# Reading a minibinder interface on eIF4E, one mutation at a time

The starting design was a 69-residue helical minibinder that sat across loops and helices of translation initiation factor eIF4E from Pleosporales.

Target sequence: MAGRFPALTTSNLPPATPQEKSATASPARGSAMLNSIFKSVRVPEFRHKWQFWAEKGVQPGSSSKSSAAEDYANRPKPLGEPIVSVKDFYQHFNNIPLEGLKMRDAIHLFHAGVKPVWEDPRNSRGGSYYFRVPKELAPQFWHEICLLAVGDVLQAAVETKRESFNDDICGISYSMRWNAVQILVWTRDADNEAGKERLLATIVDKISEELKPKNQKDYWYKPHIMHTDFQQDAAAPSAPKTTAPTAE

Starting binder: MKKLKKEIKKAFKAVKSKKEWFKLIEKFLDEIDKLDKDGEIDKTSGLSILNQAAVAKILENPKIFKKLF

A model of the two together, with the target as the first chain:
């Protein structure tokens, strides 16, 4: 007699429907599974949900014209579920193998609802700080910058007069390059000069000493609009584009 | 709100162990919930302050905290 099933025997349900018997026949073990074990740690929720993304770079040997299938395959793709706490952050972070990234691959950590692409409306007036980091130091830099992002330290630096719940930090990126890693901090407003200055000062102050940039050439800010690839309609004036500014 | 920020900052500065870090988190989560119910603070703002102090402590030794999760 399945003595682990007091509820089963009390209900006297018509288990003659054998489709479910195998599930009910084993529940004595399943119900004792003690899923309560993982509830011992309470941590605060972040102000925002965050989302990890993976992006595959274009391979150098591909001399063929990109097809729609290749463009689709190379778009950034979400990794796992949105994260809402330090616990969730590490559960994802610990399972992303940075060592396996190839040239031009990237990992992103963005506000949920913001895509890590220039075309996202949240990014249309934005820009990024770029940090060129030696490959040996990049995982540590990435770990620390991720914490500064999800912990609201970066957002607090760029806020102007208002203390509203805000989205001035859009996300951050770990971008593999030939001889270094570029770590990006995406900001919503490229024209916020005071916020950009405070953001840089905060990053330099809060990261570990060995990570701090030693030369000004190792970091810079670039508005997204300054990338030629982004501004297709504005970047290459052809004479008969009637809807675009023709006065080059 | 200034009182809460000062209290949180002082408490996390004194943390000596990971166990104490988790106890402070529990304490201040309960306090933030109470103050929000009483209308004295906004919960979102309180959580931001708490997260900033908690992360600052993690940044003192990130590799140890990485192993916890």
């Amino acid at each position: 007699m399945a003595g682990r099933f007091p509820a089963l025997t009390t209900s006297n349900l018509p288990p003659a429907t054998p489709q479910e018997k195998s599930a009910t026949a084993s529940p004595a073990r399943g119900s004792a599974m003690l899923n309560s074990i993982f509830k011992s740690v309470r941590v605060p929720e972040f102000r925002h949900k965050w989302q990890f993304w993976a992006e595959k770079g274009v391979q150098p040997g591909s001399s063929s014209k990109s097809s729609a299938a290749e463009d689709y395959a190379n778009r950034p793709k979400p990794l796992g579920e949105p994260i809402v706490s330090v616990k969730d952050f590490y559960q994802h972070f610990n399972n992303i193998p940075l060592e396996g990234l190839k040239m031009r691959d990237a990992i992103h950590l963005f506000h949920a609802g913001v895509k890590p692409v220039w075309e996202d409306p949240r990014n249309s007036r934005g820009g990024s700080y770029y940090f060129r980091v030696p490959k040996e130091l990049a995982p540590q830099f990435w770990h620390e910058i991720c914490l500064l992002a999800v912990g609201d330290v970066l957002q607090a630096a760029v806020e102007t007069k208002r203390e509203s719940f805000n989205d001035d930090i859009c996300g951050i990126s770990y971008s593999m390059r030939w001889n270094a890693v570029q770590i990006l901090v995406w900001t919503r407003d490229a024209d916020n000069e005071a916020g950009k200055e405070r953001l840089l000062a905060t990053i330099v102050d809060k990261i570990s000493e060995e990570l701090k940039p030693k030369n000004q050439k190792d970091y810079w800010y670039k508005p997204h609009i300054m990338h030629t690839d982004f501004q297709q309609d504005a970047a290459a004036p052809s004479a008969p584009k009637t809807t675009a500014p023709t006065a080059e | 709100m200034k009182k809460l920020k000062k209290e949180i900052k002082k408490a996390f500065k004194a943390v000596k162990s990971k166990k104490e870090w988790f106890k402070l988190i529990e304490k201040f989560l309960d306090e933030i919930d109470k103050l929000d119910k009483d209308g004295e603070i906004d919960k979102t703002s309180g959580l931001s302050i708490l997260n900033q102090a908690a992360v600052a402590k993690i940044l003192e030794n990130p590799k140890i905290f990485k192993k916890l999760f």

Binder helix 2 lay along the target's Val41–Pro44 loop, with its Glu26, Asp30 and Asp33 forming salt bridges to target Arg42. Helix 3 ran from that loop to the target's Glu144–Asp152 stretch, while the binder's C-terminal end rested near target Val86, Tyr90 and Asn94.

Every structure and binding change here was computed, and none was checked by experiment. Each step made one mutation in the running best.

## The middle of helix 3 and the binder's flanks

The first step, Gln52→His, replaced a binder side chain that rested against target Asp152. Predicted binding went down relative to the starting design. His52 leaned on target Val153 instead, and binder Glu26 gained a hydrogen bond to the target's Arg42 backbone. The rigid ring may have fitted beside Asp152 less well than a flexible amide.

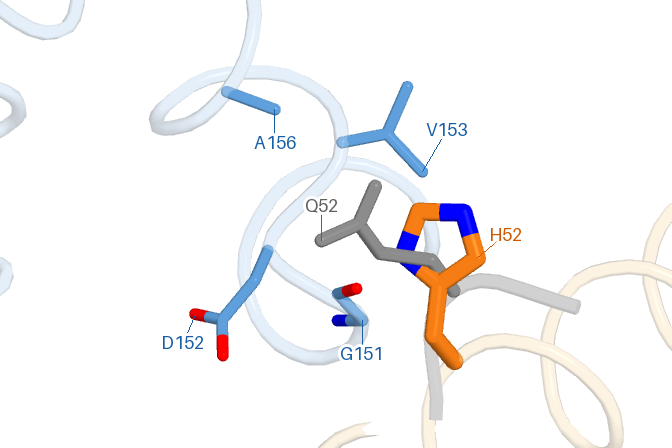
Gln52→His, with the old side chain gray, the new one orange, and target Gly151, Asp152 and Val153 blue. The close-ups each come from a single predicted structure, whose polar contacts are dashed; the text follows the consensus of the predictions, so the two can differ.

Lys18→Gln altered a helix 2 residue with no lasting target contact. In this variant, predicted recognition of the target improved, making it the running best. Gln18 made no steady contact either, so the contacts did not explain the gain.

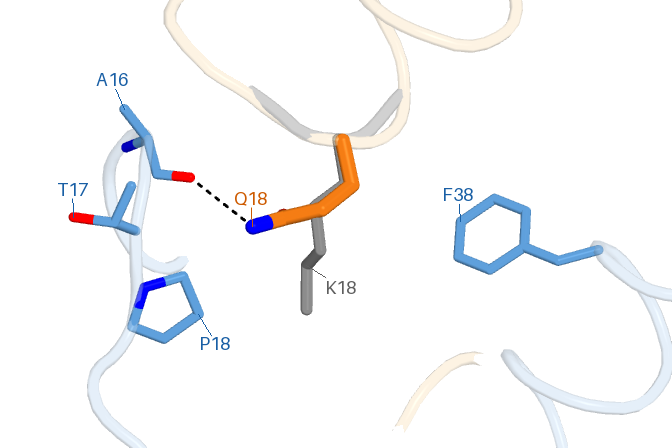
Lys18→Gln near target Thr17, Pro18 and Phe38, with the old binder overlaid on the new pose.

Phe22→Val shrank a helix 2 side chain that lay against target Val41. What happened to modelled binding was that it fell. Val22 touched target Phe38 and Val41, but binder Lys66 lost a hydrogen bond to target Asn94. Valine probably covered this hydrophobic patch less fully than the ring had.

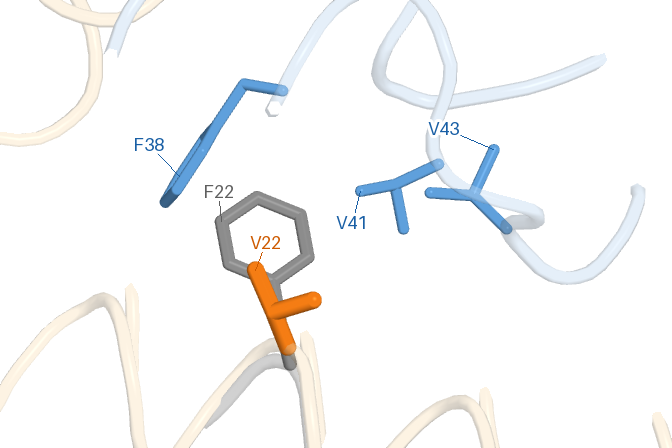
Phe22→Val beside target Phe38, Val41 and Val43.

Phe65→Met changed a helix 4 residue that only grazed target Tyr90. The variant's computed affinity came out lower than that of the running best. Met65 held no target contact, and binder Ser48 lost touch with target Arg47. Perhaps the ring had mainly supported the binder's own fold.

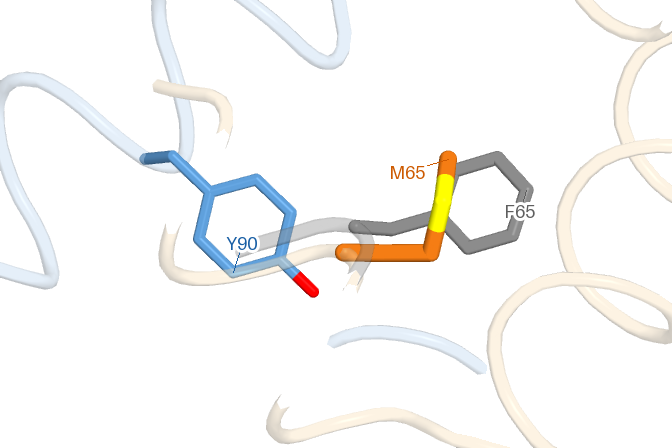
Phe65→Met near target Tyr90.

## In and around helix 2

Glu26→Trp replaced a binder residue that, in the running best, only brushed target Val41 and Arg42. Per the model, it lowered affinity sharply. Trp26 nevertheless lay against both and hydrogen-bonded to the Arg42 backbone. Closer contact apparently could not make up for removing a negative charge beside the arginine.

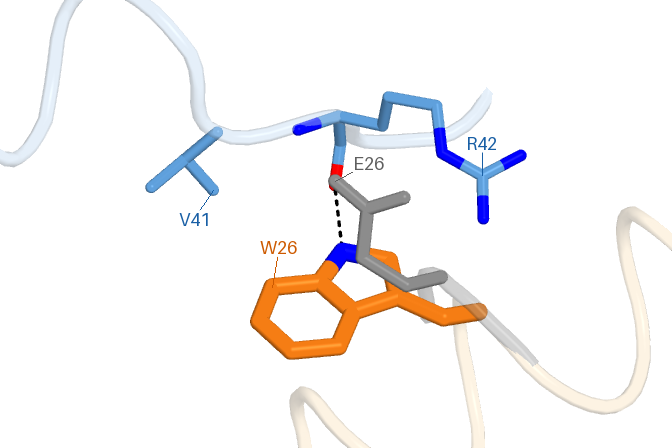
Glu26→Trp beside target Val41 and Arg42.

Lys16→Glu reversed the charge of a binder loop residue with no steady hold on the target. Following this mutation, the target was expected to be bound far worse than by the running best. Glu16 found no partner either, while binder Phe22, Ser48 and Lys66 lost interactions with target Val41, Arg47 and Asn94, respectively. That suggested an indirect effect on how the binder sat.

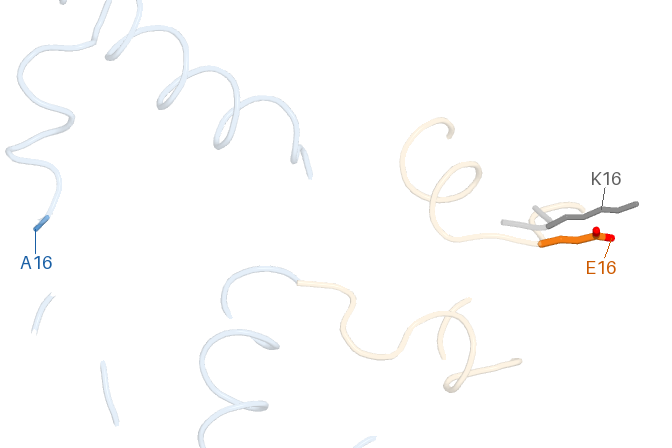
Lys16→Glu near target Ala16.

Leu29→Lys changed a helix 2 residue nestled against target Arg42, Val43 and Pro44. Predicted binding was far down versus the running best. Lys29 touched only Arg42, putting like charges together, and binder Asp33 lost its salt bridge to that arginine. Repulsion probably compounded the loss of leucine's hydrophobic fit.

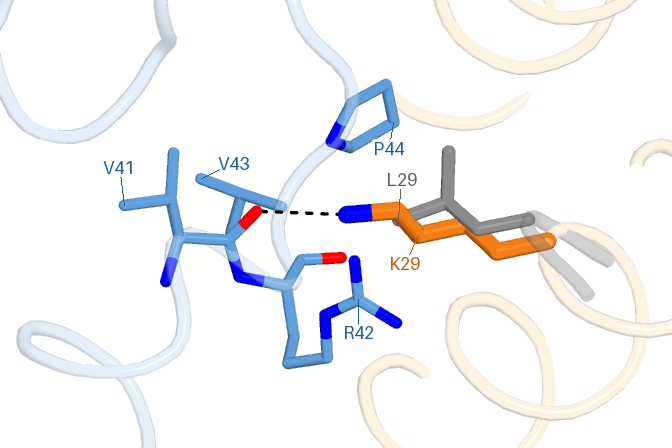
Leu29→Lys beside target Arg42, Val43 and Pro44.

## Helix 3 and the loop beyond it

Ser48→Tyr enlarged a binder residue that touched target Arg47 and hydrogen-bonded to target Asp152. Modelled recognition was poorer than in the running best. Tyr48 contacted both but hydrogen-bonded to Arg47 instead, and binder Asn51 lost its bond to the target's Glu45 backbone. The ring may have been too bulky for this polar network.

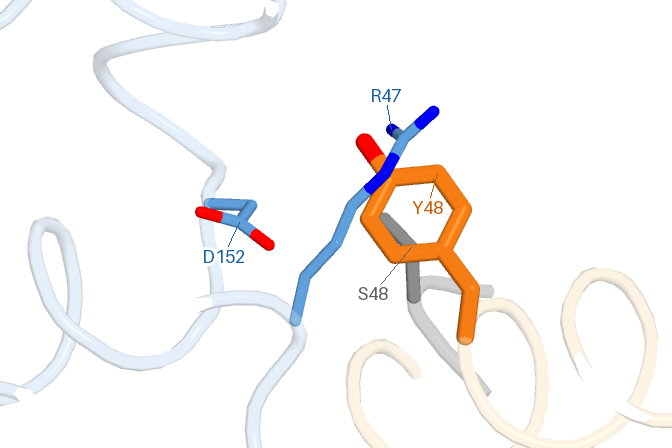
Ser48→Tyr with target Arg47 and Asp152.

Asn61→Glu added a negative charge at a binder loop position with no persistent target contact. Computed affinity was higher, and Glu61 joined Gln18 in the running best. Glu61 had no steady partner, but the pose shifted: binder Phe22 reached target Ile37, binder Leu68 engaged target Tyr90 and Asn94, and binder Lys66 left target Tyr90 and Phe93. This reseating may have produced the gain.

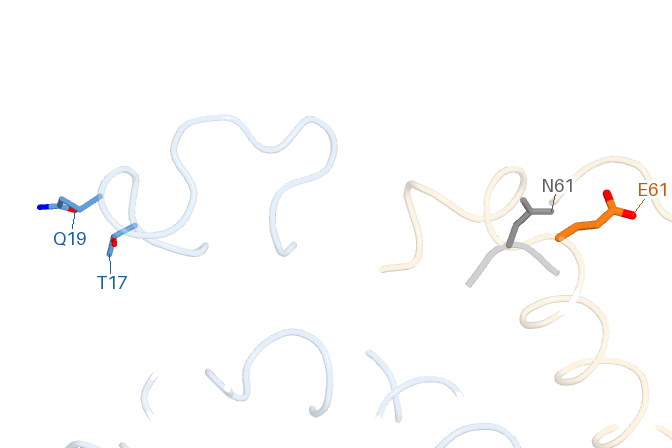
Asn61→Glu near target Thr17 and Gln19.

Gln52→Lys replaced a binder glutamine that by then touched target Asp152 and Val153 and shared a backbone-to-backbone hydrogen bond with target Gly151. The model indicated a large loss of affinity. The pose moved, Lys52 merely skimmed Gly151, and binder Ser48 lost its bond to Asp152. No salt bridge formed despite the nearby acid. As with histidine, the replacement seemed unable to reproduce glutamine's fit.

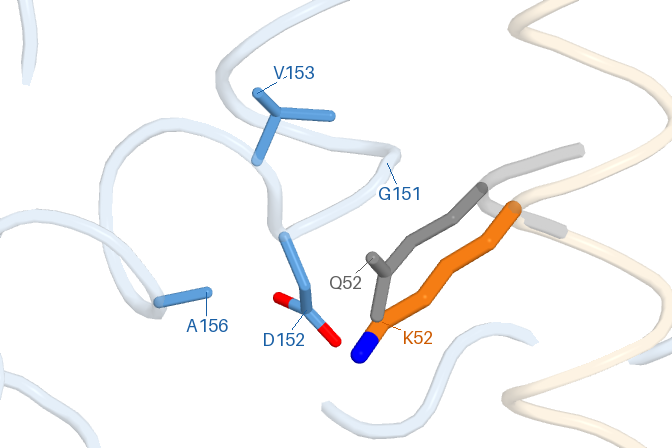
Gln52→Lys beside target Gly151, Asp152 and Val153.

## The hydrophobic faces of helices 2 and 3

Phe22→Gln put an amide where the binder's ring had covered target Ile37, Phe38 and Val41. With it, the target was predicted to be bound much more weakly. Gln22 gave up those contacts for a hydrogen bond to the target's Arg42 backbone. Together with the valine result, this suggested that both size and hydrophobicity mattered here.

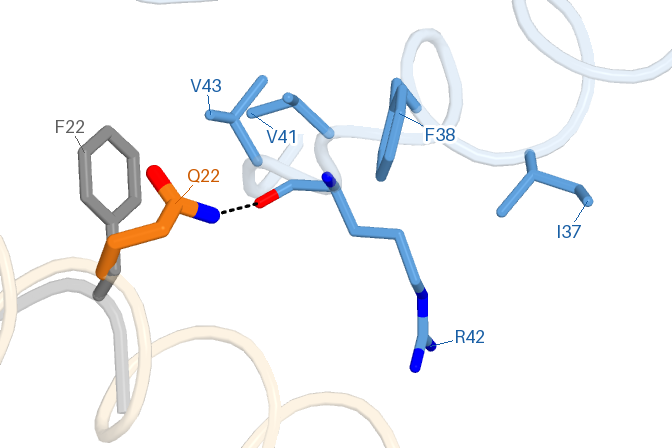
Phe22→Gln with target Ile37, Phe38, Val41 and Arg42.

Leu29→Phe introduced a ring where the binder's leucine met target Arg42, Val43 and Pro44. Computed binding dropped steeply against the running best. Phe29 retained only Arg42, and the salt bridge from binder Asp33 broke again. Since lysine had shed the same contacts, leucine's shape probably mattered as well as its hydrophobicity.

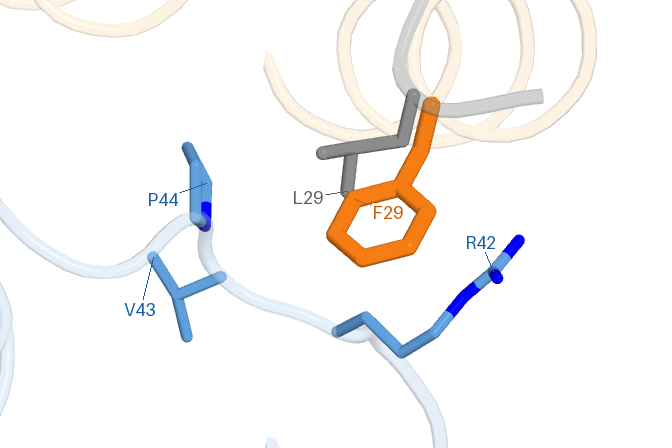
Leu29→Phe beside target Arg42, Val43 and Pro44.

Leu59→Phe enlarged a helix 3 residue seated against target Glu144, Leu147 and Leu148. This variant's predicted recognition was far poorer. In a shifted pose, Phe59 touched only Leu147, and binder Gln52 lost its packing with target Asp152 and Val153. The ring likely could not settle where leucine had, displacing the helix.

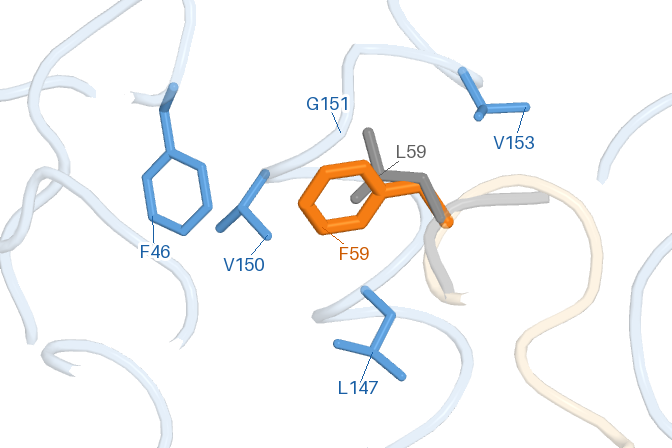
Leu59→Phe near target Leu147, Val150 and Gly151, with the old binder overlaid on the new pose.

Ala56→Leu lengthened a helix 3 residue that had no consistent target contact. Modelled binding went up, and Leu56 was carried forward in the running best. It reached target Val153 and Lys206, plausibly burying nonpolar surface that alanine was too short to cover.

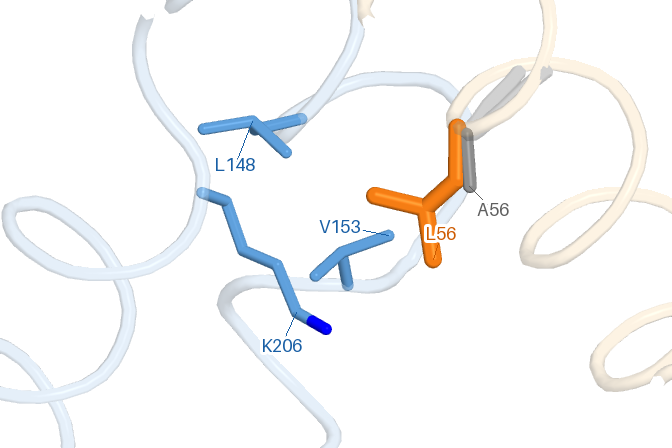
Ala56→Leu with target Leu148, Val153 and Lys206.

Leu56→Ile moved the branch point of the binder side chain touching target Val153 and Lys206. Predicted affinity appeared about the same, so leucine stayed. Ile56 kept Val153 but not Lys206, suggesting that the valine contact was the more useful one.

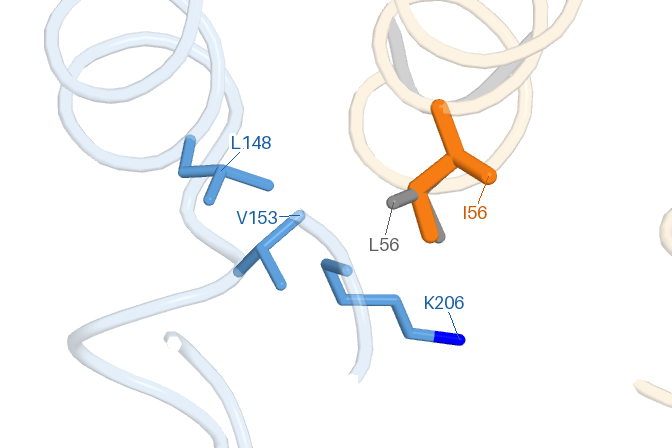
Leu56→Ile with target Leu148, Val153 and Lys206.

## Polar contacts with the target's loops

Ser48→Phe removed the binder hydroxyl at a position hydrogen-bonded to target Asp152. According to the model, this lowered affinity. Phe48 lay against target Arg47 and Asp152 without that bond, and binder Asn51 again lost its link to the target's Glu45 backbone. Like tyrosine, it seemed to crowd a site suited to a small polar residue.

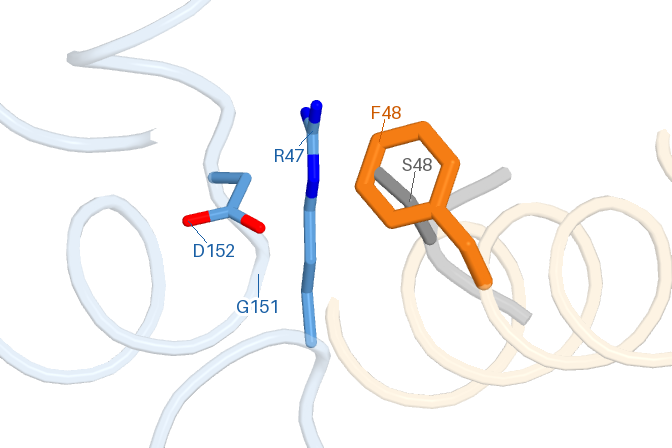
Ser48→Phe beside target Arg47, Gly151 and Asp152.

Glu26→Asp shortened a binder acid that rested on target Arg42 and hydrogen-bonded to its backbone. Afterwards, the target was expected to be bound about as well as by the running best, which kept glutamate. Asp26 formed a salt bridge and a hydrogen bond from its own backbone to Arg42, while binder Asp33 lost its bridge. Set beside tryptophan, this suggested that charge mattered more than exact length.

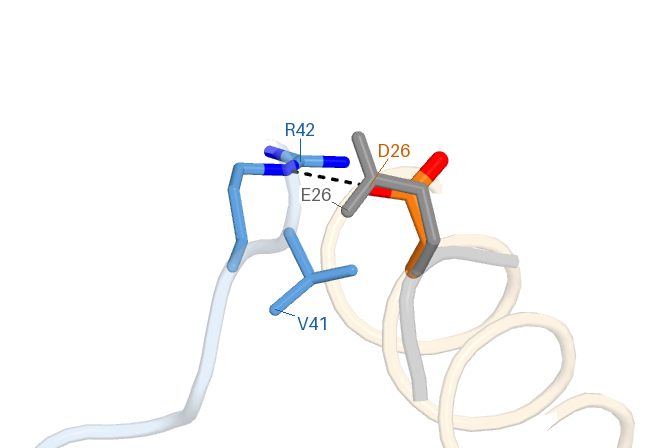
Glu26→Asp beside target Val41 and Arg42.

Asn51→Asp put a charge on a binder residue that touched target Pro44, Phe46 and Gly151 and hydrogen-bonded to the target's Glu45 backbone. Predicted binding fell far below that of the running best. The variant could not be placed reliably on the target, so its contacts were unknown. Aspartate lacks asparagine's side-chain hydrogen-bond donor, and burying its charge may also have been costly.

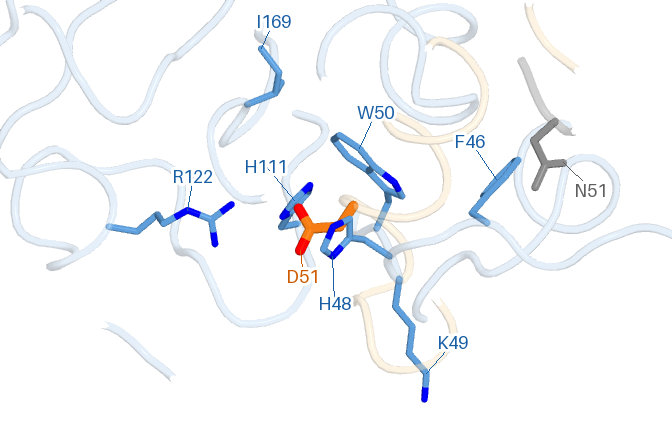
Asn51→Asp overlaid on the earlier design's pose, with target residues including Phe46, His48 and Trp50.

## The whole interface

The best design overall carried Lys18→Gln, Ala56→Leu and Asn61→Glu. It had a confidently modelled interface and was predicted to bind far better than the start.

Final binder: MKKLKKEIKKAFKAVKSQKEWFKLIEKFLDEIDKLDKDGEIDKTSGLSILNQAAVLKILEEPKIFKKLF

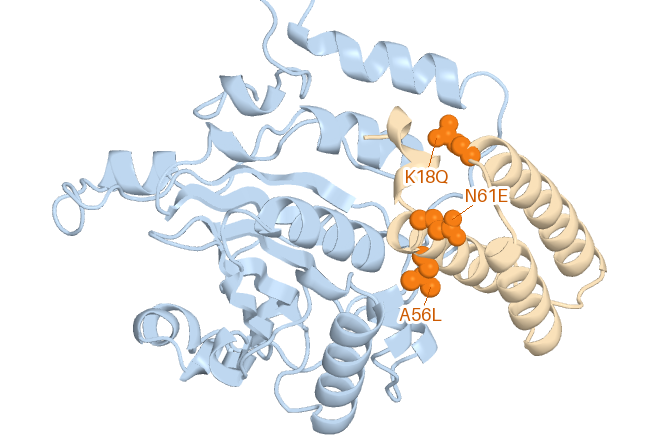
The final complex, with the target pale blue, the binder pale orange, and the changed side chains Gln18, Leu56 and Glu61 as orange spheres.

On binder helix 2, the predictions favored a large hydrophobic ring at position 22 over target Ile37, Phe38 and Val41, leucine at 29 against target Arg42–Pro44, and an acid at 26 beside target Arg42. Binder Asp30 and Asp33 also paired with that arginine, and binder Leu68 and Phe69 covered target Tyr90, though none of these was varied.

On helix 3, they favored small, polar Ser48 and the neutral amides Asn51 and Gln52 against the target's loops, followed by leucine or isoleucine at 56 on target Val153 and leucine at 59 on target Leu147 and Leu148. Away from steady target contact, they preferred Lys16, Gln18, Glu61 and Phe65 in the binder, for less certain reasons.

The binder changes they argued against were aromatic rings at 26, 29, 48 and 59, lysine at 29 or 52, histidine at 52, an acid at 16 or 51, and a small or polar residue at 22.